Recognition of a Burkholderiaceae AMP-binding enzyme by a nanobody

The target is an AMP-binding enzyme from Burkholderiaceae, possibly a single domain of it, and the binder is a 113-residue nanobody.

Target sequence: MIKASGYRISPFEVEEACCRHPAVEAAGVIGVVDAERGSRVKAYIVLAGGFNANAETADSIRQFVRDAHSQFGYPKVIEFLDELPSSQSGKVDRKALRERRPVTEF

Starting nanobody sequence: QVQLVESGGGLVQPGRSLRLSCAASGYTYKIILMAWYRQAPGKQRELVASILSSGDANYADSVKGRFTISRDNGKNTVYLQMNSLKPEDTAVYYCNVNAGDYWGQGTQVTVSS

Folding the sequences together gives this model.
Amino acid sequence: MIKASGYRISPFEVEEACCRHPAVEAAGVIGVVDAERGSRVKAYIVLAGGFNANAETADSIRQFVRDAHSQFGYPKVIEFLDELPSSQSGKVDRKALRERRPVTEF
Amino acid sequence: QVQLVESGGGLVQPGRSLRLSCAASGYTYKIILMAWYRQAPGKQRELVASILSSGDANYADSVKGRFTISRDNGKNTVYLQMNSLKPEDTAVYYCNVNAGDYWGQGTQVTVSS
Repeated sequence: MIKASGYRISPFEVEEACCRHPAVEAAGVIGVVDAERGSRVKAYIVLAGGFNANAETADSIRQFVRDAHSQFGYPKVIEFLDELPSSQSGKVDRKALRERRPVTEF
Repeated sequence: QVQLVESGGGLVQPGRSLRLSCAASGYTYKIILMAWYRQAPGKQRELVASILSSGDANYADSVKGRFTISRDNGKNTVYLQMNSLKPEDTAVYYCNVNAGDYWGQGTQVTVSS
């Protein structure tokens, strides 16, 4: 569970919501430390073929998750990856994602 | 309330062209992504093409080189130019906004000799 602004947010549910967007092939969701306090929701996104890794694509995904899933549990930060780290069958390796250094965030 | 109104479908012979239009109205928020989907009888609705407000477009492999998506941001209208139509393109075509779950009635495209 990610704790953000007093809400408990399931990373799995946010990942599923991201994957309903046509640009999203796969998603891995973590909480990241906010300098002010608490955590923000960050989504690592693998794009479906033909979509470009830019701010507008990120805005489309963010808007969709906020509107279709949760006005509190949407990814405030998005970073695009070529592939997600995998752990046990059917699961994203979120520990590996938390240990990554950010590169280009939207 | 939001509305999506598709038009431009019809019965055409293989190899011919059609141009679809969809006007979106009633939205109080920014329309970033517009898309065309299609659904043939007994099949799931599938993405055909999508376009961001910048004009950045994406296409399903089955239509690349034959279909062109475009939009008029001033009118919140999306278009699909469908060239070299094949019987396999026969479906009801739906437009969609911001990956949402609202769907209009669609417009029927039938490609048959």

The site combines a helical surface (Glu56, Thr57, Asp59, Ser60, Gln63, Phe64 and Asp67) with loop residues (His21, Pro22, Gly49, Gly50, Phe51, Asn52 and Asn54). Numbering is sequential along each chain, with no antibody scheme. Every structure and outcome here is computed, not measured. Each variant is compared with the parent sequence, the best design up to that point.

Variant 1. With Ile32Phe in CDR1 and Ser53Gly in CDR2, the nanobody is expected to be a much weaker binder. In the parent, Ile32 rests against the target's Asp59, Ser60 and Gln63, and Ser53 hydrogen-bonds to its Glu56. The variant has no reliable docked structure, so added bulk and a lost hydroxyl cannot be told apart as causes. Neither edit is kept.

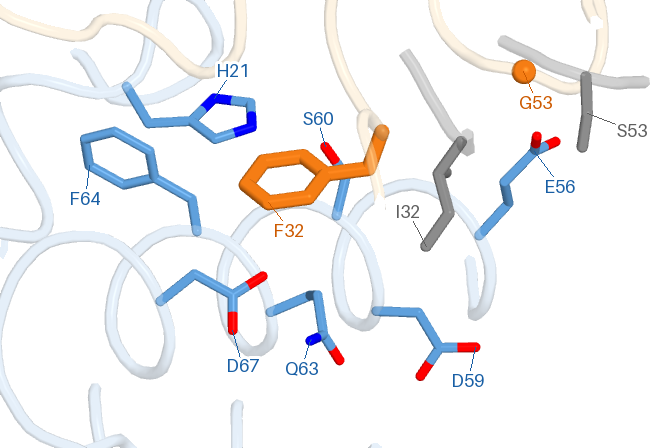
Ile32Phe and Ser53Gly near target Glu56, Asp59, Ser60 and Gln63, with old side chains gray, new ones orange and target residues blue. The close-ups each come from a single predicted structure, whose polar contacts are dashed; only those that persist from model to model count as bonds in the text.

Variant 2. Ser50Val in CDR2 with Ala99Gly in CDR3 underperforms in silico. Val50 gains contact with the target's Pro22 and Phe51, but Gly99 gives up the alanine's fit against His21, Pro22 and Phe64. Backbone hydrogen bonds from the binder's Lys30 and Ser53 also disappear. These losses may outweigh the new packing, and the parent stays.

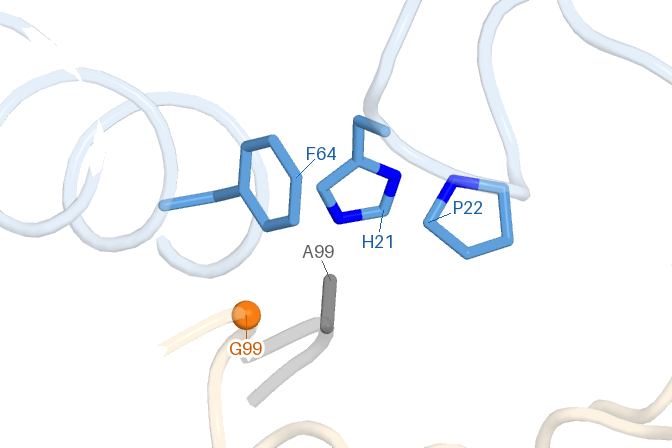
Ala99Gly beside target His21, Pro22 and Phe64.

Variant 3. Leu33Ala in CDR1 and Asn58Lys in CDR2 are predicted to destabilize the complex severely. The parent's Leu33 meets target Pro22, and its Asn58 lies against Gly50 and Phe51. No dependable model of the variant complex emerges to show which edit matters, and both are dropped.

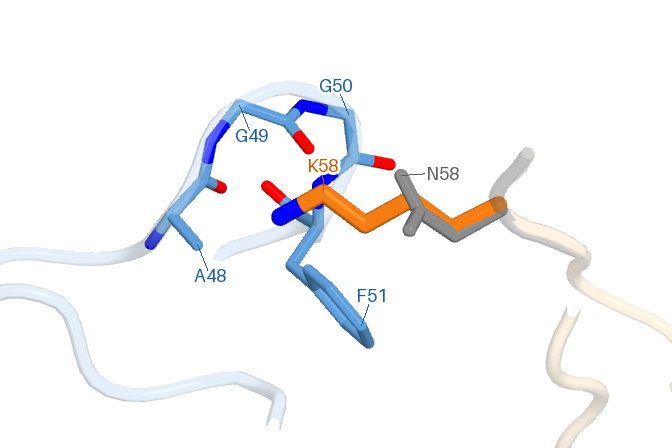
Asn58Lys near target Gly49, Gly50 and Phe51, with the variant overlaid on the parent's pose.

Variant 4. Lys30Asn in CDR1 with Ala57Pro in CDR2 performs about like the parent in silico. Binder residue 30 hydrogen-bonds to target Gln63 through its backbone, which asparagine does equally well, and residue 57 only grazes target Gly50 in either form. The parent is retained.

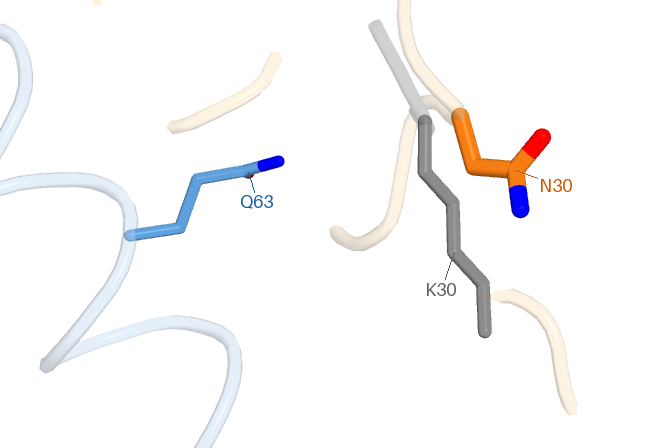
Lys30Asn beside target Gln63.

Variant 5. The nanobody carrying Leu52Phe in CDR2 and Asp101Asn in CDR3 is expected to be a stronger binder. Where leucine lay against target Glu56, the broader aromatic ring also reaches Phe51 and Thr57. The binder's Asn58 gains hydrogen bonds to the backbone of Gly49 and Gly50, although Ile32 loses Gln63 and Leu33 loosens from Pro22. Residue 101 makes no lasting contact in either form, which suggests a role for the ring without excluding one for the lost charge. Both edits enter the parent sequence.

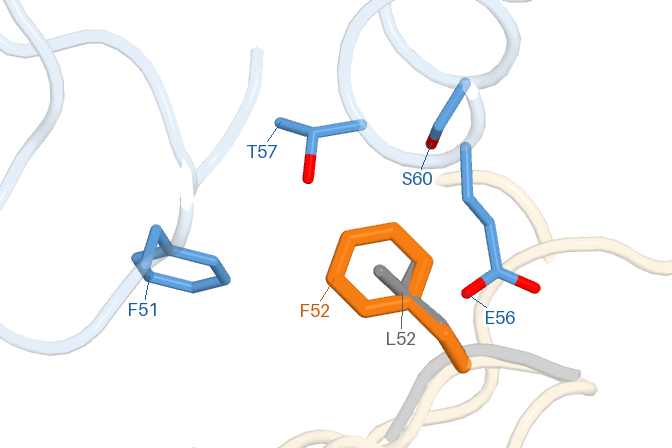
Leu52Phe among target Phe51, Glu56, Thr57 and Ser60.

Variant 6. Ile32Arg with Asn98Asp in CDR3 underperforms badly in silico and is discarded. Arg32 merely brushes the helix where isoleucine sat against target Asp59 and Ser60, and Asp98 lacks the asparagine's hydrogen bond to Gln63. An acidic surface evidently does not guarantee arginine a partner, while aspartate lacks an amide's ability to donate a hydrogen bond.

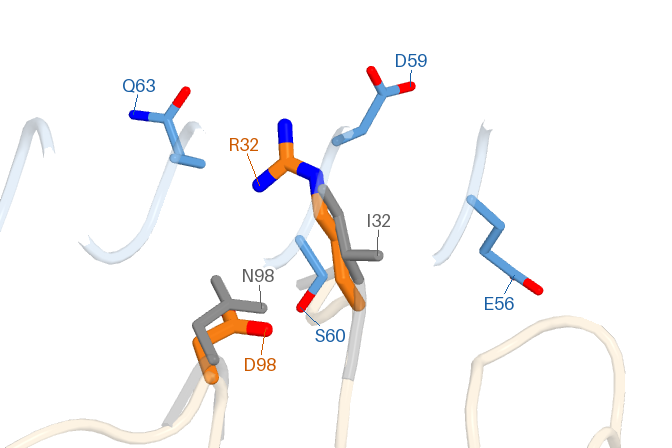
Ile32Arg and Asn98Asp, with target Glu56, Asp59, Ser60 and Gln63.

Variant 7. Together, Ile32Val and Leu33Ser are expected to give a far weaker binder. Both trim hydrophobic side chains in CDR1, one against target Asp59 and Ser60, the other lightly touching His21, Pro22 and Ser60. Lost nonpolar surface is a plausible cause, but the variant cannot be placed reliably on the target. The parent stands.

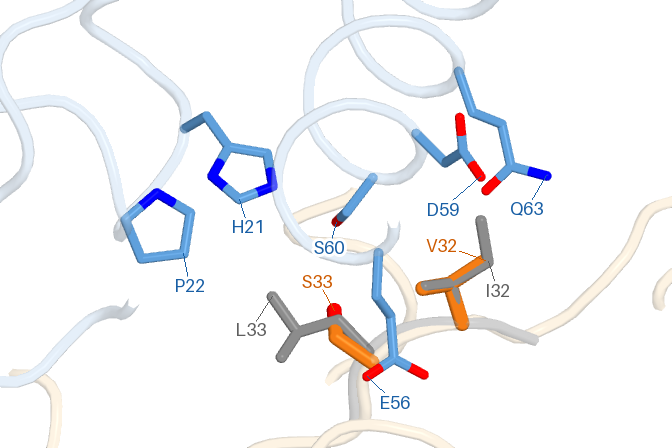
Ile32Val and Leu33Ser near target His21, Pro22, Asp59 and Ser60, superimposed on the parent's pose.

Variant 8. The CDR2 edits Ser53Asn and Asp56Tyr are predicted to destabilize the complex greatly and are not kept. They replace the binder's hydrogen-bond partners for target Glu56 and Asn52, respectively, with larger groups. The resulting binding mode is too uncertain to show whether either bond survives.

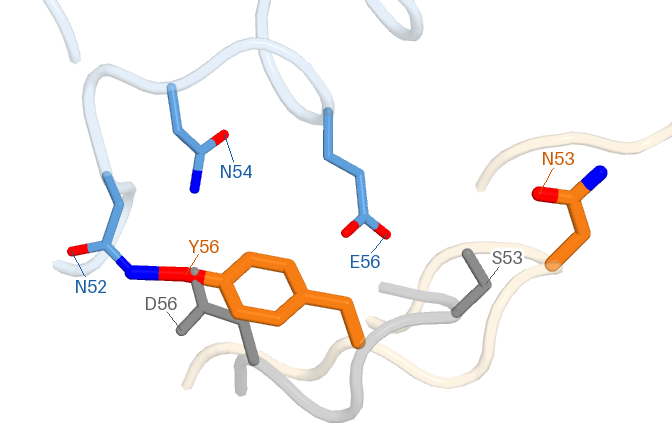
Ser53Asn and Asp56Tyr near target Asn52, Asn54 and Glu56.

Variant 9. Leu33Phe with Asn98Lys strongly underperforms in silico. Phe33 settles against the target's His21, Pro22 and Phe51, and Lys98 against His21, Pro22 and Phe64. However, residue 98 loses its hydrogen bond to Gln63, Ser53 its backbone bond to Glu56, and Ile32 its contact with Ser60. The larger side chains seem to buy new contacts at the cost of established ones, and both edits are dropped.

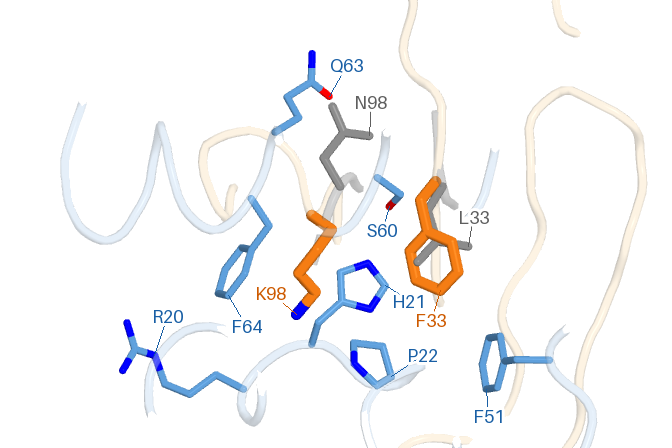
Leu33Phe and Asn98Lys with target His21, Pro22, Phe51, Gln63 and Phe64.

Variant 10. Tyr29Ser, in CDR1, outperforms the parent in silico and is carried forward. Tyrosine only skims target Gln63, and serine skims Gln63 and Asp67. The contacts do not explain the gain.

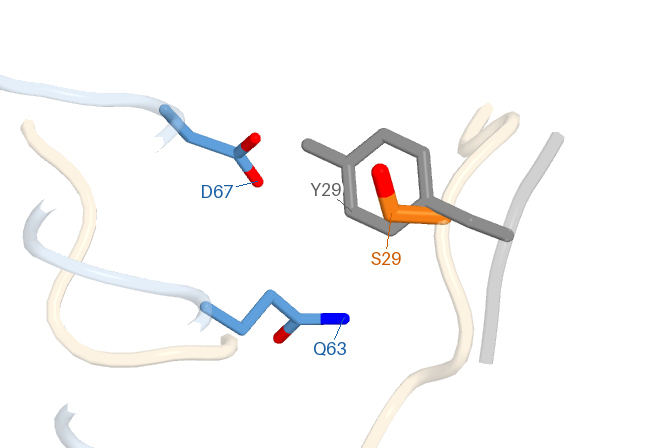
Tyr29Ser near target Gln63 and Asp67.

Variant 11. Ile32Tyr is predicted to destabilize the complex markedly. Tyrosine keeps contact with target Asp59 and Ser60 and adds Gln63, but the hydrogen bonds to Gln63 from the binder's Lys30 and Asn98 vanish. The ring probably intrudes on that polar arrangement. Isoleucine stays.

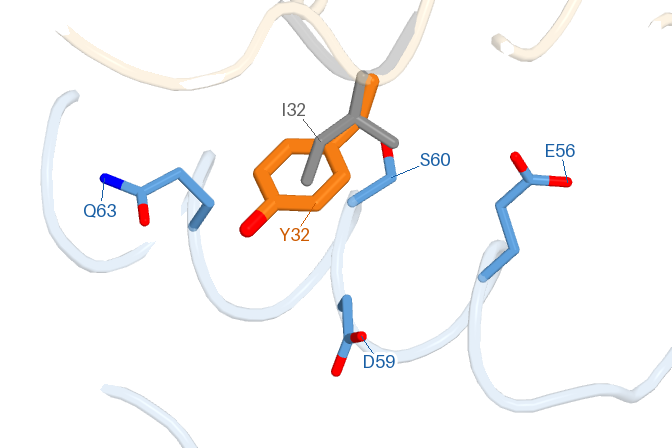
Ile32Tyr beside target Asp59, Ser60 and Gln63.

Variant 12. Asn58Thr leaves predicted binding essentially unchanged. Threonine retains the packing with target Gly50 and Phe51 and the hydrogen bond to the Gly50 backbone. The lost bond to Gly49 appears dispensable, though the parent keeps asparagine.

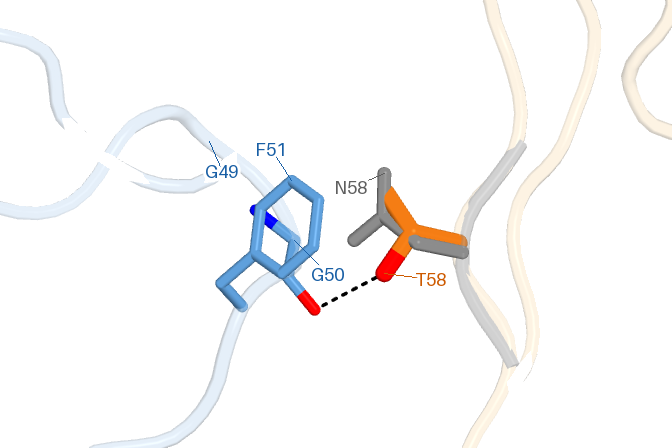
Asn58Thr beside target Gly49, Gly50 and Phe51.

Variant 13. With Ala99Arg, the nanobody is expected to be a weaker binder. Arginine forms a salt bridge with target Asp67 and contacts Gln63, but leaves the patch at His21, Pro22 and Phe64. The binder's Asn98 loses its bond to Gln63, and Ser53 its backbone bond to Glu56. An exposed ion pair apparently cannot repay these losses, so alanine remains.

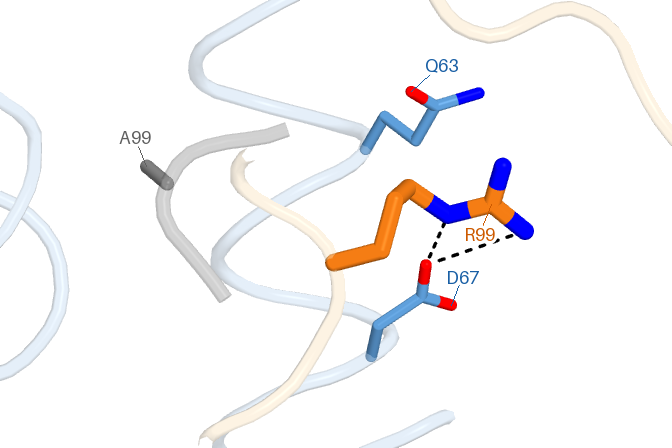
Ala99Arg with target Gln63 and Asp67, the parent overlaid on the variant's pose.

Variant 14. Ser53Arg is roughly neutral in silico and is not adopted. The serine side-chain hydrogen bond to target Glu56 goes, the backbone bond persists, and no salt bridge forms. The hydroxyl therefore seems inessential.

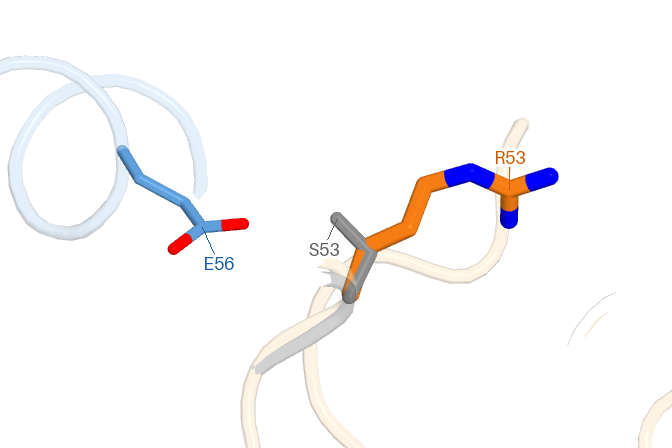
Ser53Arg beside target Glu56.

Variant 15. Phe52Ile is expected to make a much weaker binder. The ring spans target Phe51, Glu56, Thr57 and Ser60, whereas isoleucine holds only Phe51. The binder's Ser53, Ser54 and Asn58 also lose hydrogen bonds, suggesting that the ring helps seat CDR2 as a whole. Phenylalanine is retained.

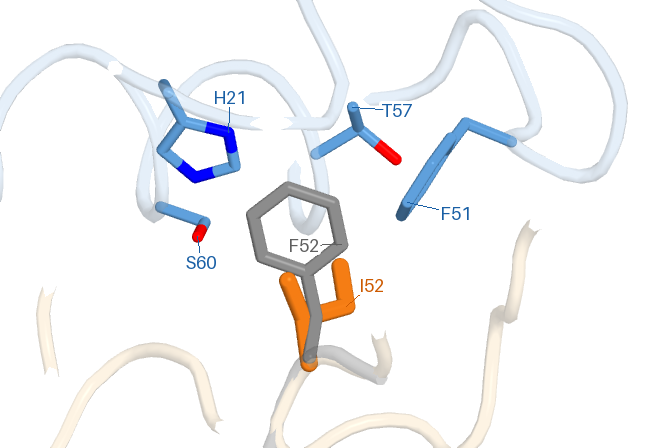
Phe52Ile near target Phe51, Thr57 and Ser60, with the parent superimposed on the variant's pose.

Variant 16. Leu33Thr with Ser53Asn underperforms by a wide margin in silico, and the parent stands. The edits alter a light contact with target His21, Pro22 and Ser60 and a hydrogen-bond partner of Glu56. No credible docking results. Since position 53 accepts arginine, suspicion falls on the loss of leucine, but asparagine is not cleared.

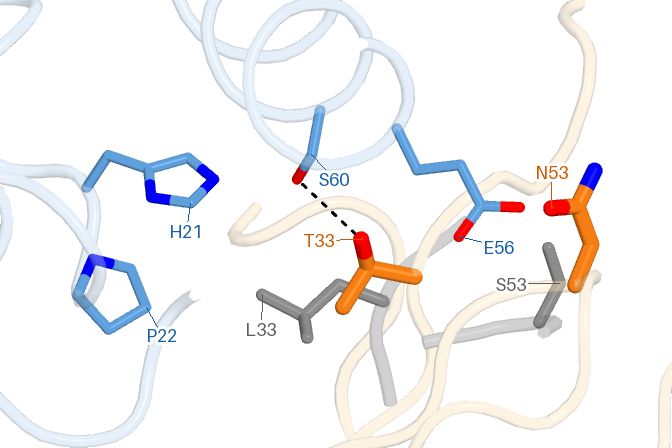
Leu33Thr and Ser53Asn near target His21, Pro22, Glu56 and Ser60.

Variant 17. A large destabilization of the complex is predicted for Ile32His with Phe52Tyr. Both add polar groups to binder side chains that lie against the target helix around Ser60, which may be costly if they find no partners. The modelled placement is too doubtful to test this, and neither edit is kept.

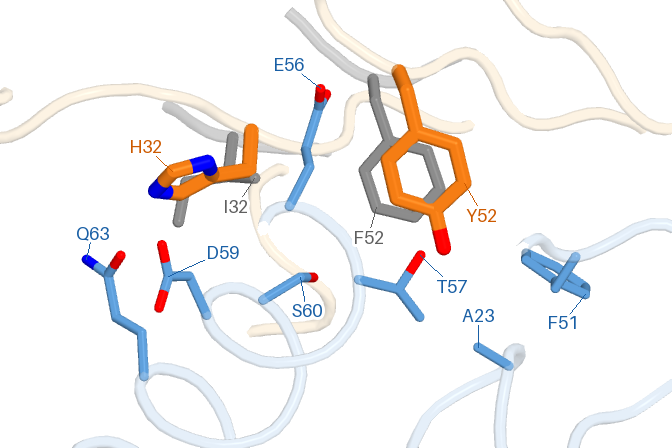
Ile32His and Phe52Tyr with target Phe51, Glu56, Thr57, Asp59 and Ser60.

Variant 18. Lys30Asn with Ser53Pro roughly matches the parent in silico, without replacing it. Asn30 preserves the backbone bond to target Gln63. Proline, lacking both a backbone NH and a hydroxyl, forfeits the hydrogen bonds to Glu56, and the binder's Asp56 comes close to that like-charged residue. The contacts do not explain why this costs so little.

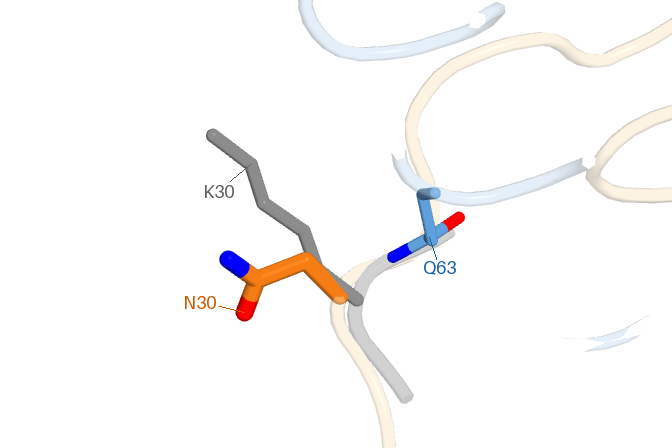
Lys30Asn with target Gln63.

Variant 19. Asn58Trp has no appreciable effect on predicted binding. Tryptophan still lies against target Gly50 and Phe51 and hydrogen-bonds to the Gly49 backbone, losing the bond to Gly50. As with threonine, packing and a backbone partner seem sufficient. The parent is unchanged.

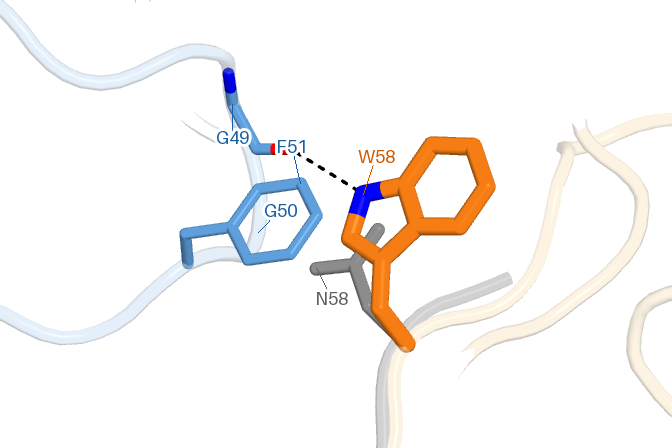
Asn58Trp beside target Gly49, Gly50 and Phe51.

The best design overall is variant 10, which carries Tyr29Ser, Leu52Phe and Asp101Asn. It far outperforms the starting nanobody in silico, and its interface is modelled with confidence.

Final sequence: QVQLVESGGGLVQPGRSLRLSCAASGYTSKIILMAWYRQAPGKQRELVASIFSSGDANYADSVKGRFTISRDNGKNTVYLQMNSLKPEDTAVYYCNVNAGNYWGQGTQVTVSS

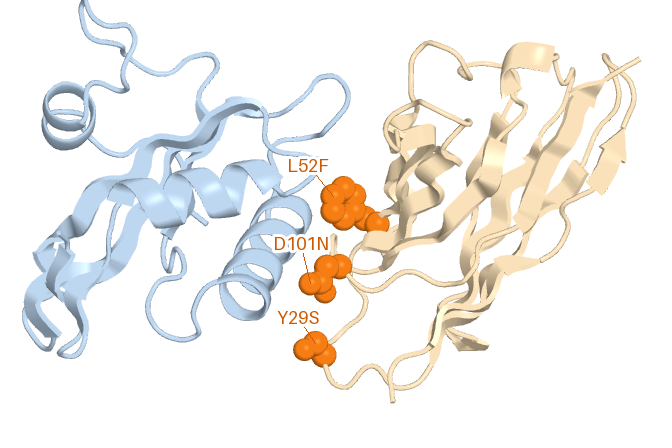
The final complex, with the target pale blue, the binder pale orange and side chains that differ from the start as orange spheres.

The predictions favor a binder with phenylalanine at position 52, bridging target Phe51 and the helix, and isoleucine at 32, against Asp59 and Ser60. They favor a small nonpolar alanine at 99 for the His21, Pro22 and Phe64 patch, and serine over tyrosine at 29. Leu33 and the polar Asn98 and Asp56 are best retained, although these are altered only in combination with other edits. The binder's Ser54 and the backbone of residue 30 supply further hydrogen bonds, to target Glu56 and Gln63. Position 58 accepts side chains of varied size that can hydrogen-bond to the glycine loop, and positions 30 and 53 allow some substitution. The predictions disfavor isoleucine at 52, tyrosine at 32, and new packing or salt bridges that displace the hydrogen bonds to Gln63.